The target is the DNA polymerase III delta subunit C-terminal domain-containing protein from Lachnospiraceae.

Target sequence, possibly a single domain: MNRISSYKLEISDYLDIMVVWFRDVLLYKATRDVDVVVFKEELDSIREQARKSSYEGIQLIITSFDRAKERLKANVNFELVMELLFLTIQEN

Starting nanobody, numbered sequentially along the chain: QVQLVESGGGLVQAGGSLRLSCAASGFTISSYITYWYRQAPGKEREWVAAISSSGGTTEYADSVKGRFTISRDNAKNTVYLQMNSLKPEDTAVYYCYVYRGGDYWGQGTQVTVSA

Co-folded model of the target and the binder:
């Protein structure tokens, strides 16, 4: 996982950035309103993902990020947590 | 039982400041991203700011960058929005929002900025 800032973010912050993006997809899919999304510069990608994925699939992806954060706090193996998360994203 | 309650709204003159609070009950806010939205009369709800669960990253709408600051105090189960240099166009009902297996919205707090 790449660090974004010179002060180095926690892994949970990187996961939260991804959650914000998928939540943008979910909300755009439900409303078609650009004013509700956070990452407006990513709108083309958000629209494409909203077209390709089901509402329920995106909900599952977001839930899986929350579970990944919990598992990392509990010292579950980092590579295993990320592999399971990535598979969920791919399947949805 | 899950509830978000906003407070701190009011009437303020342009150039003034307000601090909004979003107090969570029934769940631990530190596990979730928290967002502020606002809705002006006759307009659709728009995103204002977001803060990561730890508070390590924040994002702002262009219209409020440099004027608004989102922060969190996880020990108090509360998220804040400090609003400085307020303008009449900031007049709206402000909502805090969390996605937690579904959408959770507060009831809103009115902010009115007079010229």
């Amino acid at each position: 996982m790449n660090r974004i800032s010179s002060y180095k973010l926690e892994i949970s912050d990187y996961l939260d950035i991804m959650v914000v993006w998928f939540r943008d997809v979910l909300l755009y899919k439900a409303t078609r309103d650009v004013d509700v999304v956070v990452f407006k510069e990513e709108l083309d990608s958000i629209r494409e993902q909203a077209r390709k994925s089901s509402y329920e699939g995106i909900q599952l992806i977001i839930t899986s990020f929350d579970r990944a954060k919990e598992r990392l706090k509990a010292n579950v193996n980092f590579e295993l947590v990320m592999e399971l998360l990535f598979l969920t994203i791919q399947e949805n | 039982q899950v509830q978000l309650v906003e407070s701190g709204g009011g009437l303020v003159q342009a150039g003034g400041s307000l601090r909004l609070s979003c107090a969570a009950s029934g769940f631990t806010i530190s596990s979730y991203i928290t967002y502020w939205y606002r809705q002006a009369p006759g307009k659709e709800r728009e995103w204002v700011a977001a803060i990561s669960s730890s508070g390590g990253t924040t994002e702002y709408a262009d219209s409020v960058k440099g004027r608004f600051t989102i922060s969190r105090d996880n020990a108090k189960n509360t998220v804040y929005l400090q609003m400085n240099s307020l303008k009449p166009e900031d007049t709206a009902v402000y909502y805090c929002y969390v996605y937690r297996g579904g959408d959770y919205w507060g009831q809103g707090t009115q902010v009115t900025v007079s010229a």

All structures and binding changes here came from a computer's assessment of predicted interfaces, not from measurements.

The first variant combined I33N in CDR1 with S53P in CDR2. The binder's Ile33 had rested against the target's Asp16, Val19 and Val20, while Ser53 hydrogen-bonded to Asp16 through both side chain and backbone. Computed binding went down sharply. No reliable pose emerged, so the starting design remained the current lead. Proline has no backbone NH to donate and may have distorted the loop, though neither swap was isolated.

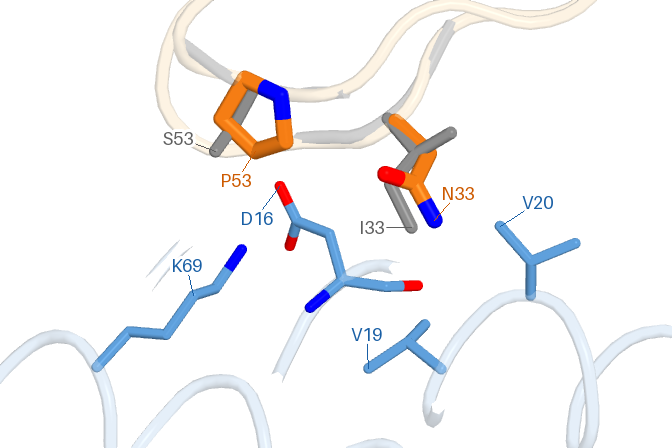
I33N and S53P overlaid on the lead's pose near Asp16, Val19, Val20 and Lys69, with old side chains gray, new ones orange and target residues blue. In every panel, a dashed line is a polar contact in that particular model; the discussion ignores those that don't recur across predictions.

Next came S53N alone, replacing the same serine that had bonded to the target's Asp16. This variant was expected to be a much weaker binder, and its placement was uncertain. Asparagine can also donate hydrogen bonds, so its extra bulk was the more likely problem.

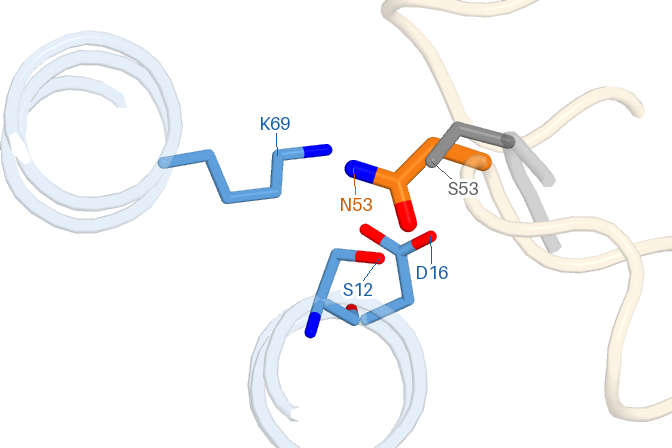
S53N overlaid on the lead's pose beside target Ser12, Asp16 and Lys69.

I33K, S52K and Y99Q were then tried together. Ile33 had covered the target's Val19 and Val20, and Ser52 had bonded to Asp13 and touched Asp16. In CDR3, Tyr99 had leaned on the target's Leu26 and Ile62 and bonded to Gln59. The trio came out far behind in the prediction, with no trustworthy pose. Lysines might seem suited to an acidic surface, but any attraction may have been outweighed by lost nonpolar packing.

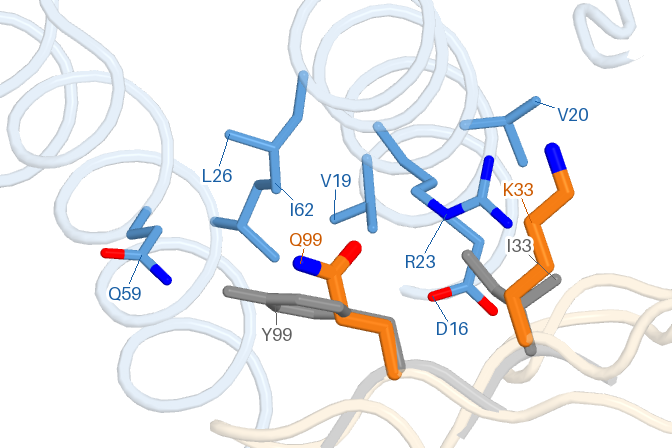
Y99Q and I33K overlaid on the lead's pose near target Asp16, Val20, Leu26 and Ile62.

Another variant joined I33N, S52L and G102R. Ile33 and Ser52 had both contacted the target's Asp16, whereas Gly102 in CDR3 had no steady partner. The set was predicted to be very harmful. Without a dependable complex to inspect, the loss could not be assigned to any one swap.

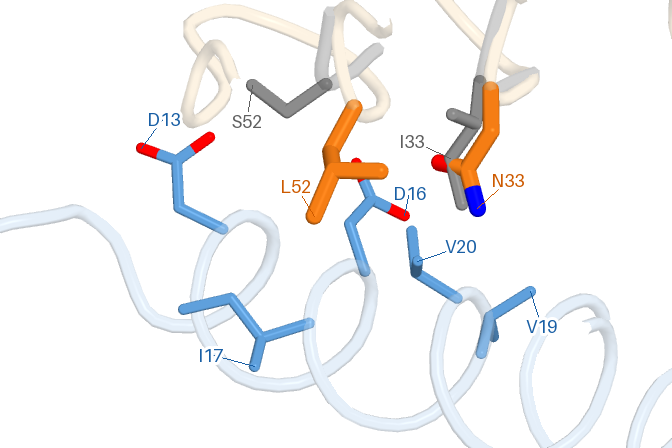
I33N and S52L overlaid on the lead's pose near target Asp13, Asp16, Ile17 and Val20.

S53N returned alongside Y97H, changing the serine at the target's Asp16 and a CDR3 tyrosine that lay against its Arg23. Computed binding fell steeply, and the model could not settle on a pose. S53N had done as much alone, so this said little about the histidine.

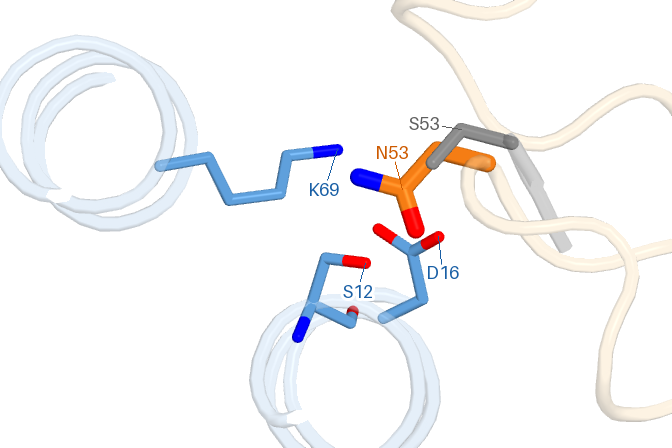
S53N overlaid on the lead's pose with target Ser12, Asp16 and Lys69.

The next swaps were S52R, S53D and Y97L. The two serines had bonded to the target's Asp13 and Asp16 respectively, and Tyr97 had touched Arg23. A far weaker binder was predicted, with no credible placement. Putting an aspartate beside the target's Asp16 plausibly caused repulsion, although the other swaps could have contributed.

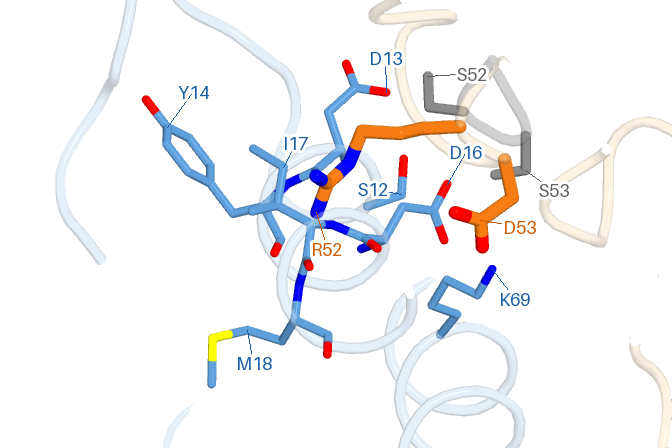
S52R and S53D overlaid on the lead's pose near target Asp13, Asp16, Ile17 and Lys69.

E59W changed a single CDR2 residue, a glutamate that had only grazed the target's Val38 and Phe39. Computed binding went up dramatically, and this variant became the current lead. The tryptophan spread across the target's Ile17, Val20, Val38 and Phe39, while the binder's Thr57 gained a hydrogen bond to Asp13. A broad aromatic ring probably buried a greasy patch that the charged glutamate had left largely uncovered.

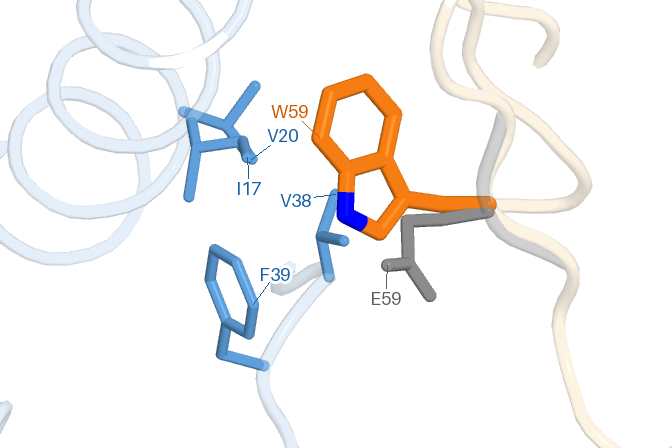
E59W with target Ile17, Val20, Val38 and Phe39.

On that background came I33T, S54R and Y99E. Ile33 had sat on the target's Asp16, Val19 and Val20, Ser54 had bonded to Asp13, and Tyr99 had covered Leu26 and Ile62. The prediction put this variant well behind, and its pose was unreliable. A glutamate facing two hydrophobic side chains was one plausible cause among the three.

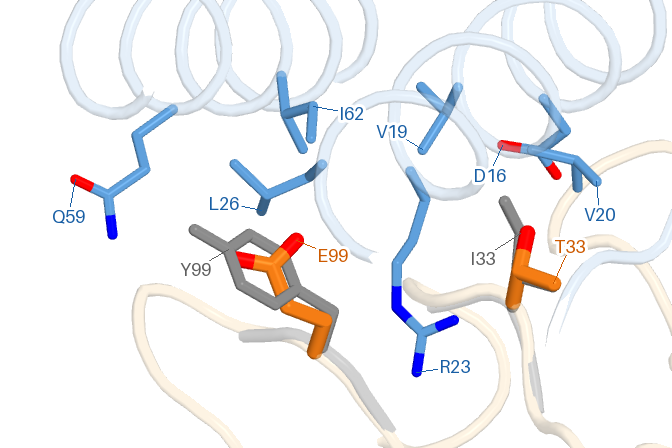
Y99E and I33T overlaid on the lead's pose near target Val19, Val20, Leu26 and Ile62.

I33R, T57N and Y99T followed. Ile33 and Tyr99 had held those same contacts, and Thr57 had bonded to the target's Asp13 through side chain and backbone. Together they were predicted to be severely harmful, leaving no convincing pose. Arginine may have been too large for the space at position 33, and threonine too short to stand in for tyrosine.

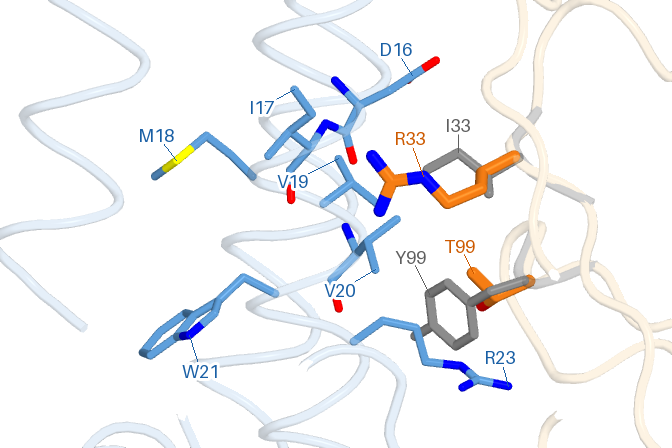
I33R and Y99T overlaid on the lead's pose near target Asp16, Val19, Val20 and Arg23.

I33N was next paired with S53A, replacing the isoleucine over the target's Asp16, Val19 and Val20 and the serine bonded to Asp16. This variant was expected to be a stronger binder and took over as the current lead. Asn33 hydrogen-bonded to the backbone of the target's Asp16 and still touched Val20, while Ala53 only brushed Asp16 and Lys69. The binder's Tyr35 gained contact with Val20 and a bond to Arg23, as Tyr97 lost its own bond to that arginine.

Neither swap could take sole credit. Still, position 53 seemed to need smallness more than a hydroxyl, and the earlier losses with I33N probably reflected its companion swaps or the absence of Trp59.

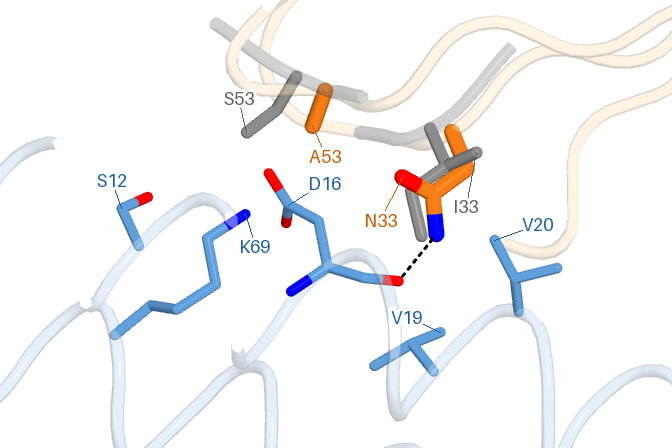
I33N and S53A with target Ser12, Asp16, Val19, Val20 and Lys69.

G56R and W59E came next. Gly56 had hardly reached the target's Asp13, while Trp59 had covered Ile17, Val20, Val38 and Phe39. Computed binding dropped a long way, and no firm pose was found. Giving up the tryptophan was the likeliest explanation, considering how much it had added alone.

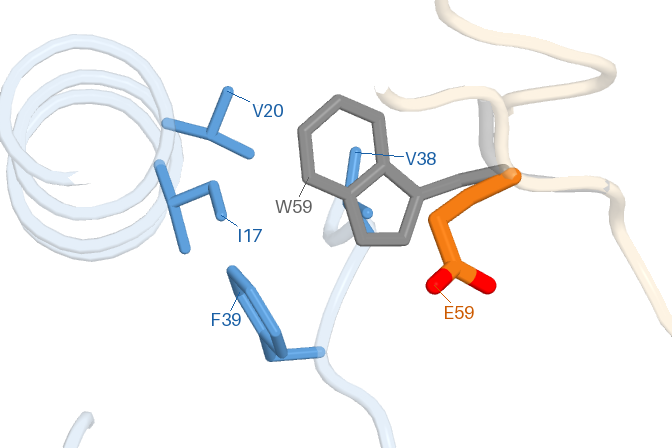
W59E overlaid on the lead's pose at target Ile17, Val20, Val38 and Phe39.

Three CDR2 swaps were then combined: S52L, G56R and T57I. Ser52 and Thr57 had both bonded to the target's Asp13 and had touched Asp16 and Ile17 respectively, while Gly56 made little contact. The variant came out ahead in the prediction and became the current lead.

Arg56 formed salt bridges with the target's Glu10 and Asp13 and lay along Ser6 and Leu9. Leu52 nestled against Asp13, Asp16 and Ile17, and Ile57 against Leu9 and Ile17. Charge pairing and added nonpolar contact apparently outweighed several lost hydrogen bonds, including the one from the binder's Tyr35 to Arg23. The individual contributions were unresolved, but S52L and G56R were evidently acceptable in this setting.

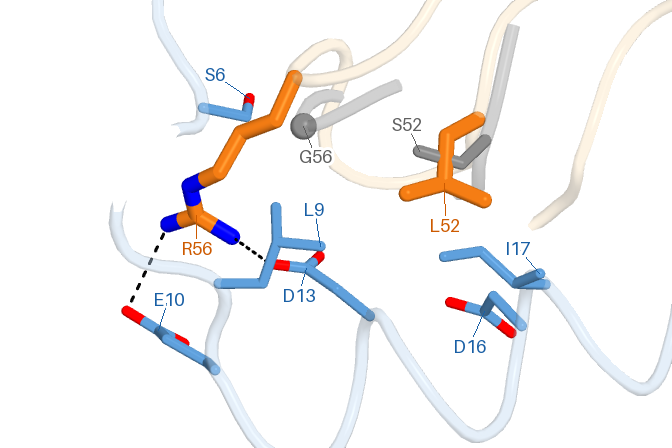
G56R and S52L with target Ser6, Leu9, Glu10, Asp13, Asp16 and Ile17.

The following variant carried S54D and T58L. Ser54 had bonded to the target's Asp13, and Thr58 had no consistent contact. It was expected to bind much more weakly, and its docking was uncertain. The new aspartate probably repelled Asp13, though an effect of the leucine could not be excluded.

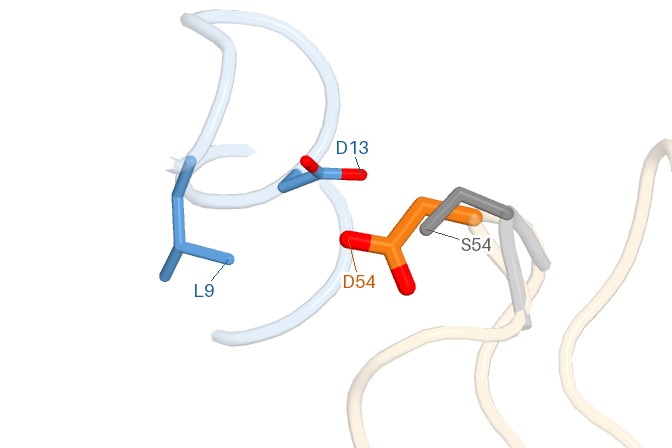
S54D overlaid on the lead's pose near target Leu9 and Asp13.

I57L rearranged the branching of a side chain that had touched the target's Leu9 and Ile17. It was predicted to be harmless but no real help, so the current lead kept Ile57. Leucine retained both contacts and also reached the target's Ile4 and Tyr7. Either hydrophobic shape seemed adequate, and touching more residues brought no evident benefit.

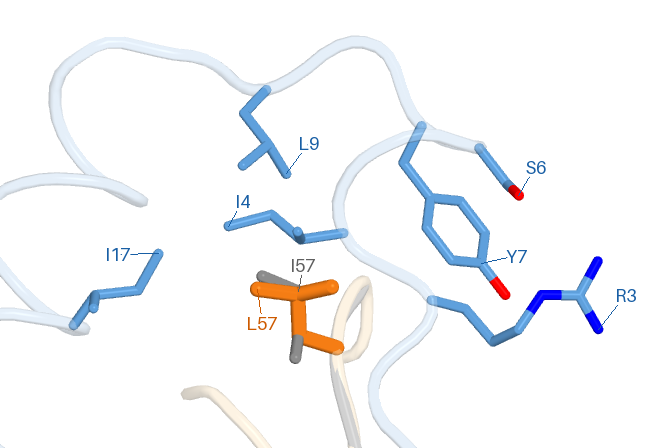
I57L with target Ile4, Tyr7, Leu9 and Ile17.

L52V shortened the residue lying against the target's Asp13, Asp16 and Ile17. Computed binding stayed about level, and Leu52 was retained. Valine touched only Asp16, but the binder's Asn33 and Ala53 made new contacts with that aspartate, perhaps compensating. The leucine's longer reach appeared dispensable.

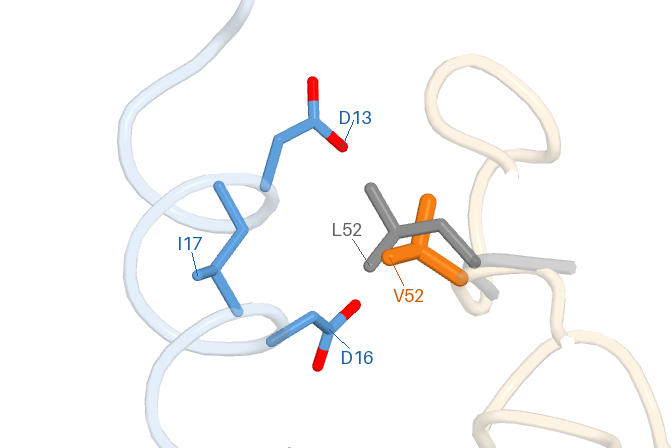
L52V with target Asp13, Asp16 and Ile17.

R56N, I57H and Y99L were applied together. Arg56 had paired with the target's Glu10 and Asp13, Ile57 had touched Leu9 and Ile17, and Tyr99 had spanned Arg23, Leu26 and Ile62. This variant came out behind in the prediction. Asn56 managed just a hydrogen bond to Asp13, His57 had no lasting contact, and Leu99 no longer reached Leu26. The lost salt bridges and packing probably outweighed a regained bond from the binder's Tyr97 to Arg23.

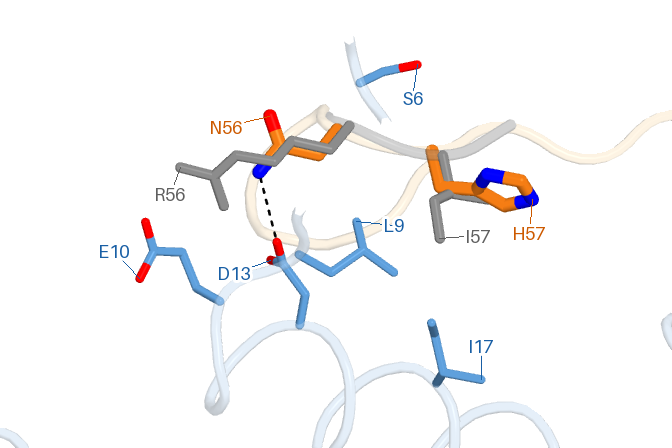
R56N and I57H with target Ser6, Leu9, Glu10, Asp13 and Ile17.

The best design overall carried I33N, S52L, S53A, G56R, T57I and E59W. It had a confidently modelled interface and was expected to be a far stronger binder than the start.

Final sequence: QVQLVESGGGLVQAGGSLRLSCAASGFTISSYNTYWYRQAPGKEREWVAAILASGRITWYADSVKGRFTISRDNAKNTVYLQMNSLKPEDTAVYYCYVYRGGDYWGQGTQVTVSA

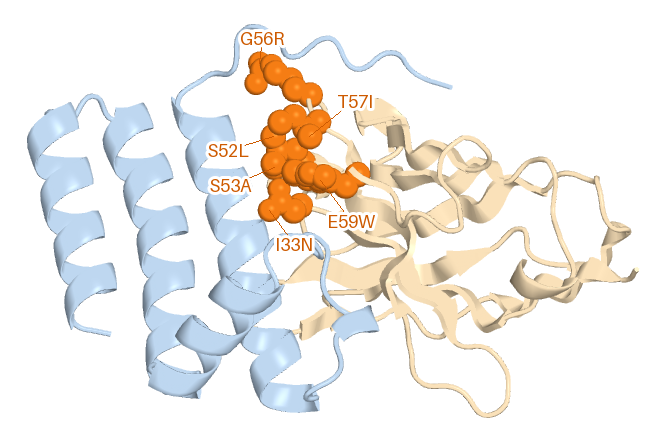
The final complex, with the target pale blue, the binder pale orange and the changed side chains as orange spheres.

Above all, the predictions favored a large aromatic at binder position 59, covering the target's Ile17, Val20, Val38 and Phe39. With support from combined swaps, they also favored arginine at 56 facing Glu10 and Asp13, and asparagine at 33 bonding to the backbone of Asp16. Position 57 suited isoleucine or leucine, 52 accepted leucine or valine, and 53 preferred something small.

The binder's Tyr35, Tyr37 and Trp47, never varied, held the target's Arg23 and its Asp35 to Val38 stretch. Ser54 at Asp13, Tyr97 at Arg23 and Tyr99 over Leu26 and Ile62 also looked worth keeping, though none was changed alone. The predictions argued against bulk or proline at binder position 53, acidic residues beside the target's Asp13 and Asp16, and trading Trp59 or Tyr99 for small or charged side chains.